# A minibinder against the CASTOR ACT domain-containing protein of Microbulbifer

The binder covers a surface of the Microbulbifer CASTOR ACT domain-containing protein that has three parts: an extended N-terminal segment, the strand and loop that follow it, and one face of the C-terminal helix. The binder itself is a 63-residue miniprotein with four strands and a helix. Every structure described here, and every gain, loss or lack of change, is a computational estimate rather than a measurement.

Target sequence: MNAQVKIDQLLLRLTPILDREVLGLCVLDESQLKEHLAHCRCIFREREGISALLPRHIAEQEQLSVSDDYRQITLQFVDGVEAPGLTATILRELADAGIQANVVSARYHEHILVRARDATRAMQILYGISNRLQYS

Starting binder: MFAIVDIGDYRALVQNPALPDVPIIITKLKPNKDGQYDYEGEEYVDKDAPPDEVIEAAEEFIS

A model of the two together, with the target as the first chain:
């Protein structure tokens, strides 16, 4: 085997990172929220209840009803690369491919939540964008 | 930090995120006709794996 290993100190301008966990979309009451808070990746209070994304295996272990499966993609940017409108461009290209995506703009990174069935296609599209950004 | 492992026409991008409990990620990349790389998939390696085991995993994944 003639593998070549390189330590590249230059990061890609945009590196999409697909998280290993499959997340289940659940509705929690206040007691369930308190019990599972440490596992929740995303929490949103709606008039109908508390929507939460947490690891599917935990939702199953706790016998919570899961309405859909999601995957989390973290967007890693090199400093100074994230220009105004890049996130909008990403969401537009995903939407053009029929992929519903939710953005979470967190303290350290932007994250994209996609349906688990769309994760491979979303990653392909994001790497396409990354390639174009690398040469601009 | 990341490493690039090239075997034949394929490339593995190996990333070790600093976050606890986030595994080492190996991303398989296929060359395209524009001289760039297209995403083909990923595999995960335990955060505690020694570097030589991570490189071997990357080699097996993209072989």

In the starting model, the binder's first strand pairs with the N-terminal segment through backbone hydrogen bonds from binder I4 and D6 to target K6 and Q4. Binder I25, E42 and Y44 cover target I17 to R20, while binder L29, Q36 and Y39 lie along the target helix. Each variant is made from the working design, meaning the best design so far, and is compared with it.

## An outer loop and the strand pairing

D34->K leaves predicted affinity about the same. The position is in a binder loop, and neither aspartate nor lysine keeps up a contact with the target, which probably explains why reversing the charge matters so little. Elsewhere, binder L13 meets target L10, and binder Q36 loses its hydrogen bond to the backbone of target N131. The edit is not kept.

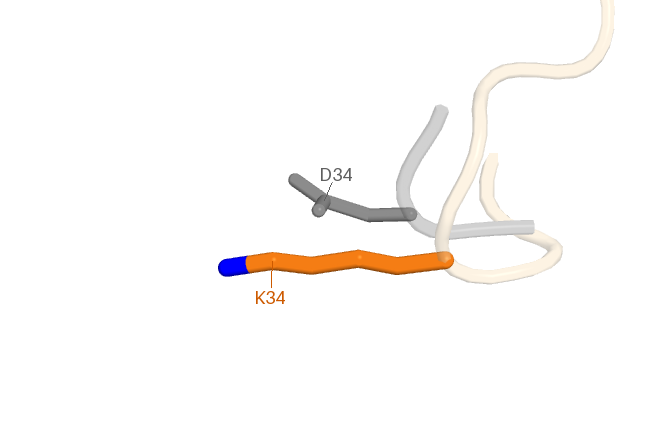
The D34->K site, with the old side chain in gray and the new one in orange; target residues, blue in close-ups, are too distant to be drawn here. The close-ups each come from a single predicted structure, whose polar contacts are dashed; the text counts only contacts that most of the models share.

F2->R is predicted to boost binding. In the first strand, the phenylalanine rests against target L10 and L11. Arginine keeps the L10 contact and adds a backbone-to-backbone hydrogen bond with target D8, although the salt bridge between binder D6 and target K6 disappears. A longer run of strand pairing is a plausible source of the gain, with the aliphatic part of arginine standing in for some of the ring's nonpolar surface. This variant becomes the working design.

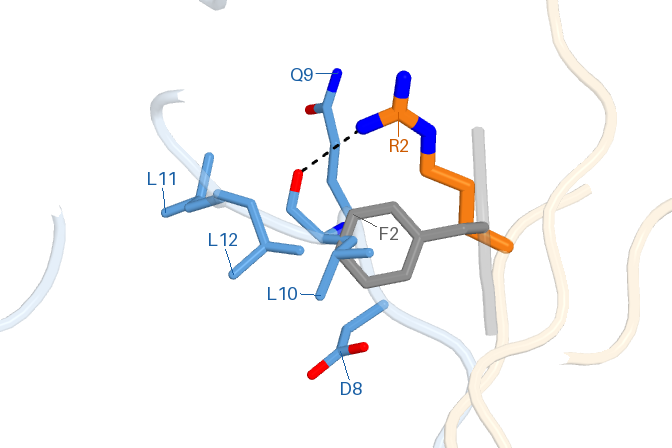
F2->R beside target D8, Q9, L10, L11 and L12.

## The target's first strands and the adjoining loop

With Y44->L, predicted affinity is much lower. This tyrosine, in the binder's fourth strand, hydrogen bonds to the backbone of target L18 and leans on target R20. Leucine is shorter and has no hydroxyl, so its side chain could not make that bond. The calculation finds no reliable placement for the variant, so the explanation rests on what the tyrosine provides. Y44 stays.

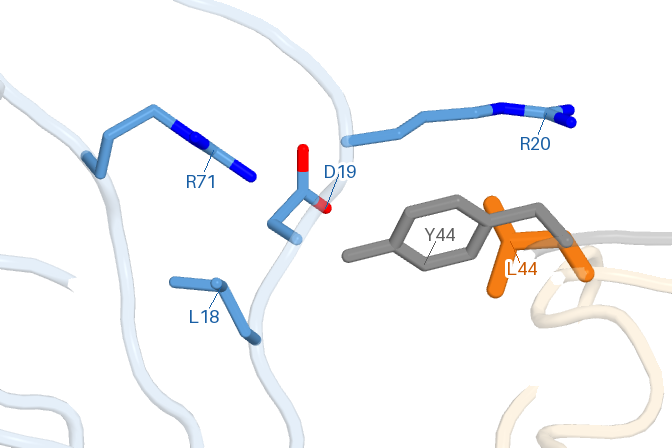
Y44->L with target L18, D19, R20 and R71.

The calculation is essentially indifferent to I4->L. Either residue makes the first strand's hydrogen bond with target K6, as expected for a bond between main chains. Around it, binder R2 gains a hydrogen bond to target T15 and binder E59 gains one to the backbone of target A3. In exchange, R2 loses its pairing with target D8, and binder A3 and I25 lose touch with target I7 and I17, respectively. These changes appear to cancel, and the working design keeps I4.

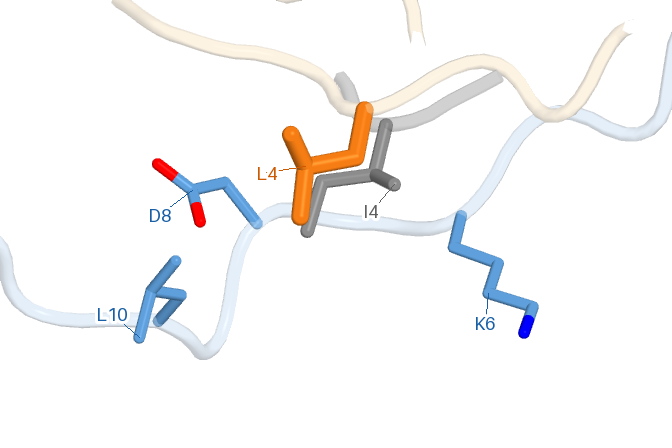
I4->L near target K6, D8 and L10.

Y44->W is strongly disfavored by the calculation. No trustworthy bound arrangement emerges, so there are no new contacts to compare with the tyrosine's hold on target L18 and R20. Tryptophan is aromatic, but it is bulkier and carries its hydrogen bond donor in a different place. Together with the leucine result, this suggests that the site depends on the particular shape of tyrosine and the reach of its hydroxyl. The edit is dropped.

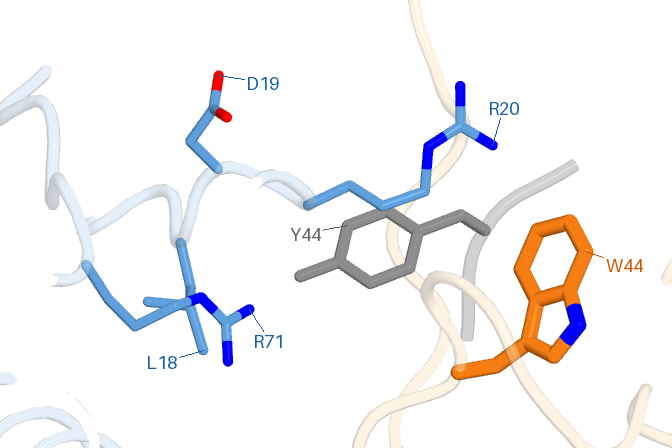
Y44->W, laid onto the earlier design's pose, with target L18, D19, R20 and R71.

I25->V is expected to enhance affinity. This third-strand residue sits against target I17 both before and after the edit. Valine is one carbon smaller and retains the beta branching that suits a strand. The new contacts arise elsewhere: binder Q15 hydrogen bonds to target Q76, binder Y39 reaches target T120, and binder Y44 meets target D19. The smaller side chain may let the surrounding sheet settle more closely onto the target. V25 is carried forward.

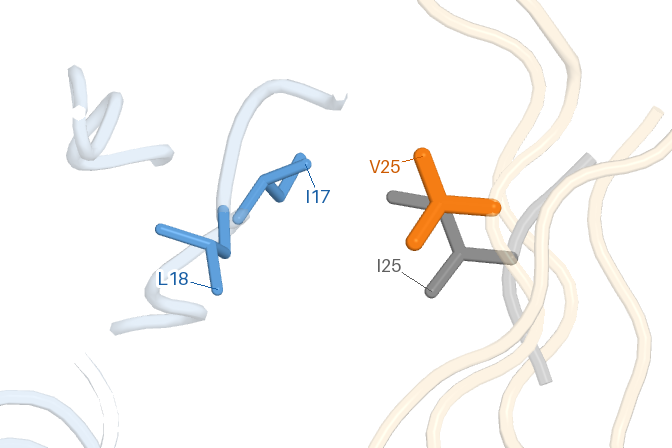
I25->V next to target I17 and L18.

## The N-terminal segment and the helix face

The pair V5->I + V14->I is predicted to diminish binding. In the first strand, binder V5 touches target V5, and isoleucine extends that contact to target A3. Binder position 14, in the second strand, has no lasting target contact with either residue. Binder Q36 also recovers its hydrogen bond to the backbone of target N131, so the contacts do not explain the loss. Added bulk could be responsible, but this variant cannot say at which position. Neither edit is kept.

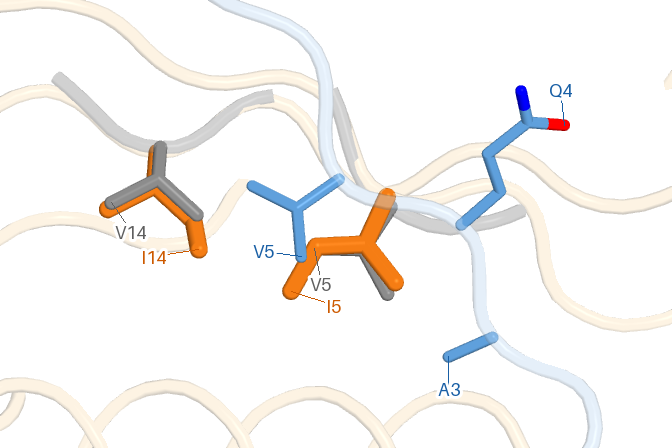
V5->I + V14->I, with target A3, Q4 and V5.

Y39->L is predicted to destabilize the complex severely. From the fourth strand, the tyrosine spreads across T120, M123, Q124 and Y127 on successive turns of the target helix. The leucine variant cannot be placed on the target with confidence. A broad, flat ring can cover a stretch of helix that a short branched side chain probably cannot, even though both offer nonpolar surface. The working design retains Y39.

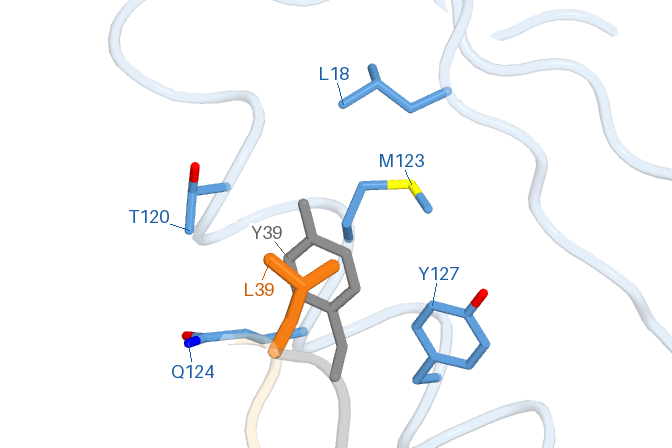
Y39->L among target L18, T120, M123, Q124 and Y127.

Predicted affinity is lower for V5->M. Methionine preserves the first strand's contact with target V5, while binder V25 parts from target I17 and binder Q36 regains its bond to the backbone of target N131. Both variants that enlarge binder position 5 lose ground, which would fit a preference for compact valine, though only this one tests the position alone. The valine stays.

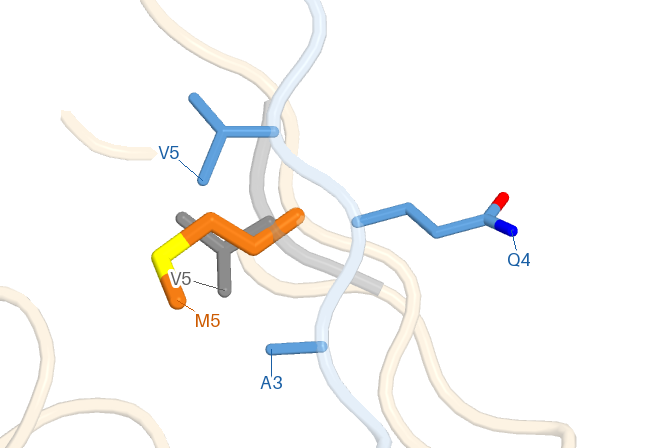
V5->M opposite target A3, Q4 and V5.

## Around the edges of the interface

V22->S is favored by the calculation. Valine in this binder loop only grazes target D19, and serine is similarly marginal, brushing target D19 and R41. The clearer changes lie elsewhere: binder L19 comes against target R41, binder R2 picks up contact with target L10 again, and binder Q36 hydrogen bonds to the backbone of target N131. A small polar residue may suit this charged neighborhood better and let the loop adjust. S22 joins the working design.

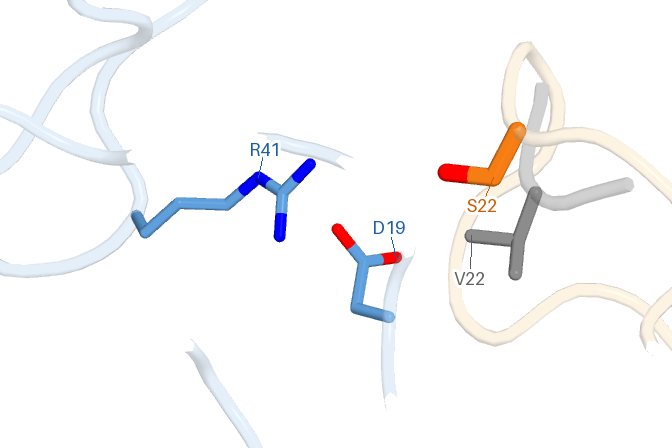
V22->S near target D19 and R41.

E42->M is expected to reduce affinity. Both side chains extend from the fourth strand to lie against target L18, and the only contact gained is between binder A18 and target T74, so the contacts offer no clear cause. One possibility is that the glutamate's negative charge complements nearby target R71 even without a direct salt bridge. E42 is retained.

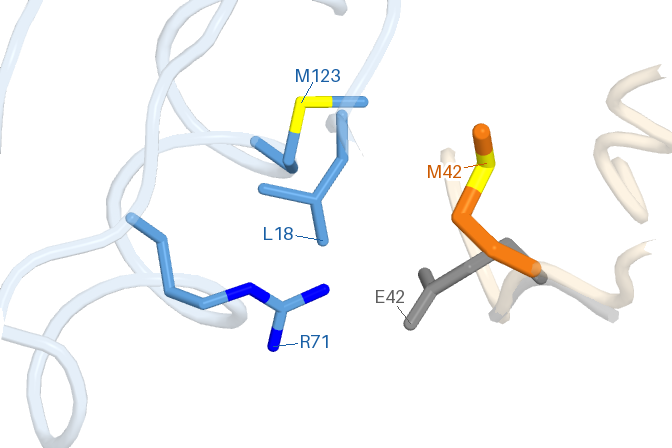
E42->M with target L18, R71 and M123.

The calculation disfavors Q36->F. The glutamine, in the fourth strand, touches target N131 and hydrogen bonds to its backbone. Phenylalanine lies against target N131 and Y135 but has no polar group to make the bond. The added aromatic contact apparently does not compensate for losing a polar side chain at this end of the target helix, and the edit is set aside.

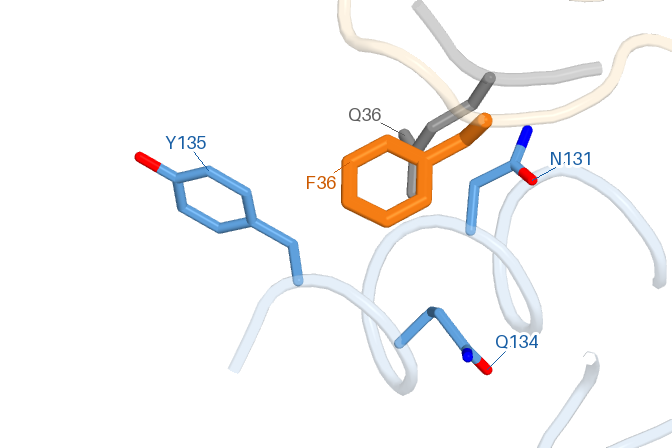
Q36->F alongside target N131, Q134 and Y135.

## Across the binder's sheet and loops

I4->Y + A18->N is predicted to diminish binding sharply. In the first strand, tyrosine keeps the backbone bond with target K6, but its side chain lies on K6 instead of on target Q9 and L11. In the loop, alanine only skims target T74, whereas asparagine touches and hydrogen bonds to target H109.

Binder R2 gains a hydrogen bond to target T15, yet the first strand otherwise loosens: binder R2, A3 and I7 lose their contacts with target L10, I7 and A3, respectively. That disruption may outweigh the new bonds, although neither edit is tested alone and the loss cannot be assigned to one of them. Both are discarded.

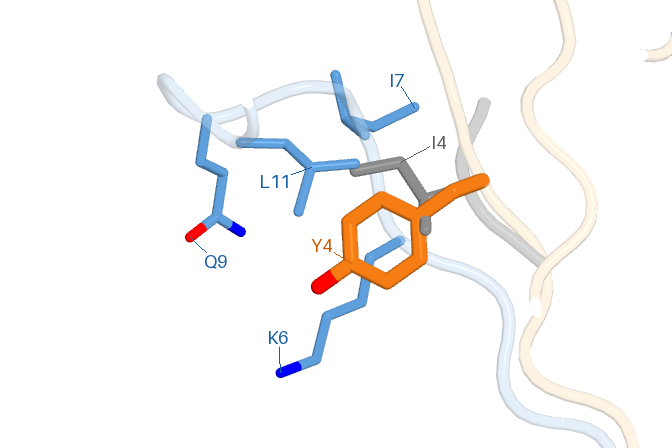
I4->Y with target K6, I7, Q9 and L11.

For P17->G + P31->K, predicted affinity is higher. Binder position 17 is in a loop and position 31 is in the third strand, and neither holds a persistent target contact before or after. Target Q9 changes partners from binder I4 to binder R2, and binder Q36 loses its hydrogen bond to target N131, so that bond appears dispensable. These shifts do not account for the gain. Removing prolines may relax the binder's backbone, but the share of each edit is unknown. Both are carried forward.

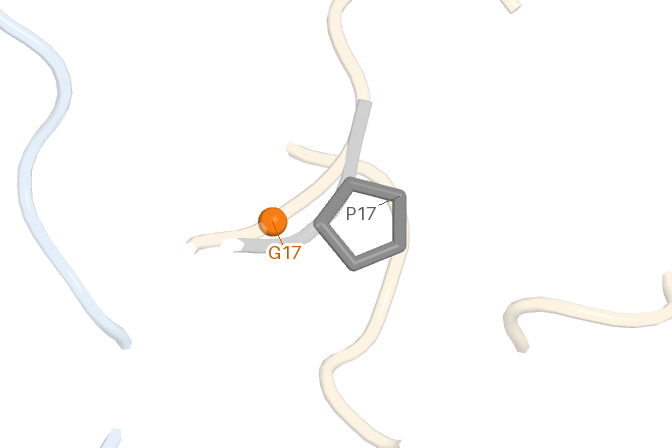
The P17->G site, with no target residue near enough to be drawn.

## The third strand and target Y127

T27->P is expected to reduce affinity greatly. The threonine sits in the third strand against target Y127, and with proline the model gives no dependable binding arrangement. Proline lacks a backbone amide hydrogen and restricts the main chain, so it probably distorts the strand as well as altering this contact. The working design keeps T27.

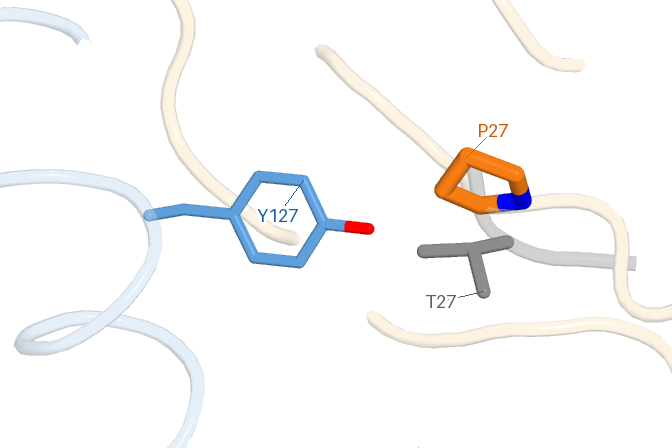
T27->P beside target Y127.

L29->A is predicted to destabilize the complex by a wide margin. The leucine, further along the third strand, rests on target Y127, which alanine can hardly reach. The binder shifts on the target, and although its A18 now meets target T74, the first strand suffers. Binder I4 loses its backbone bond with target K6, binder R2 leaves target Q9, and binder V5 leaves target V5. The leucine's nonpolar bulk thus seems to help position the whole binder. The edit is not kept.

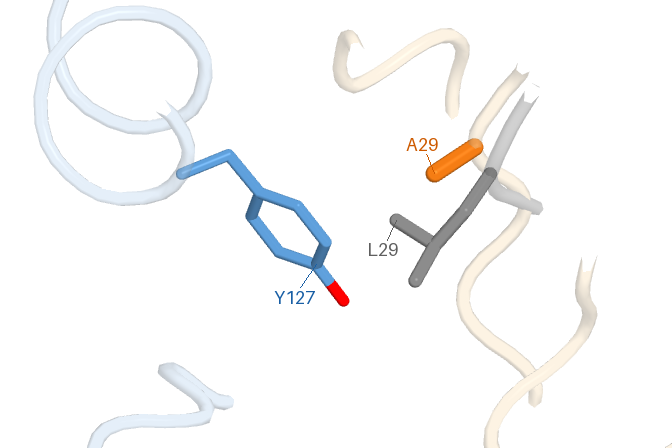
L29->A beside target Y127.

## The whole interface

The best design overall carries F2->R + P17->G + V22->S + I25->V + P31->K. Its predicted affinity is much higher than that of the starting binder, and its interface is modelled with confidence.

Final binder: MRAIVDIGDYRALVQNGALPDSPIVITKLKKNKDGQYDYEGEEYVDKDAPPDEVIEAAEEFIS

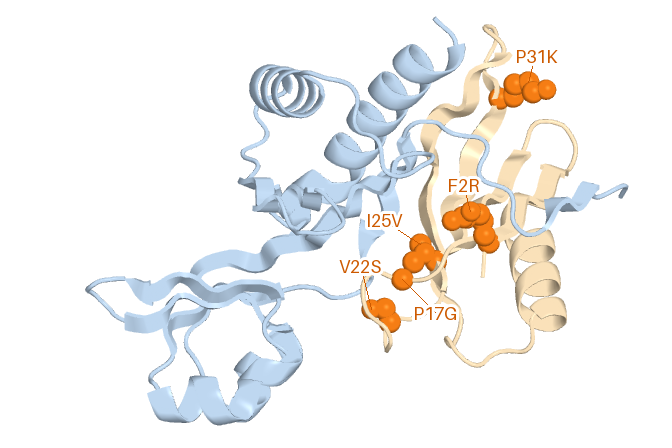
The final complex, with the target in pale blue, the binder in pale orange and the side chains that differ from the start as orange spheres.

Along the target's N-terminal segment, the predictions favor a paired strand, with binder positions 2, 4 and 6 bonding to the backbones of target D8, K6 and Q4. Arginine is preferred to phenylalanine at position 2, isoleucine or leucine serves at position 4, and compact valine suits position 5.

On the target helix, they favor the broad ring of binder Y39, a substantial nonpolar side chain at position 29 and a strand-compatible residue such as threonine at position 27, all converging on target Y127. Over target I17 to R20, they favor a small branched residue at binder position 25 and tyrosine at position 44, which in the final model hydrogen bonds to target R71 as well as to the backbone of target L18. Around these anchors, polar binder residues S22, Q36 and E42 fare better than the nonpolar alternatives tried.

The calculations argue against replacing either anchoring tyrosine, shrinking binder L29, enlarging binder V5 or putting proline in the middle of the third strand. They also show that a new contact need not raise predicted affinity, particularly when the first strand loses its hold on the target at the same time.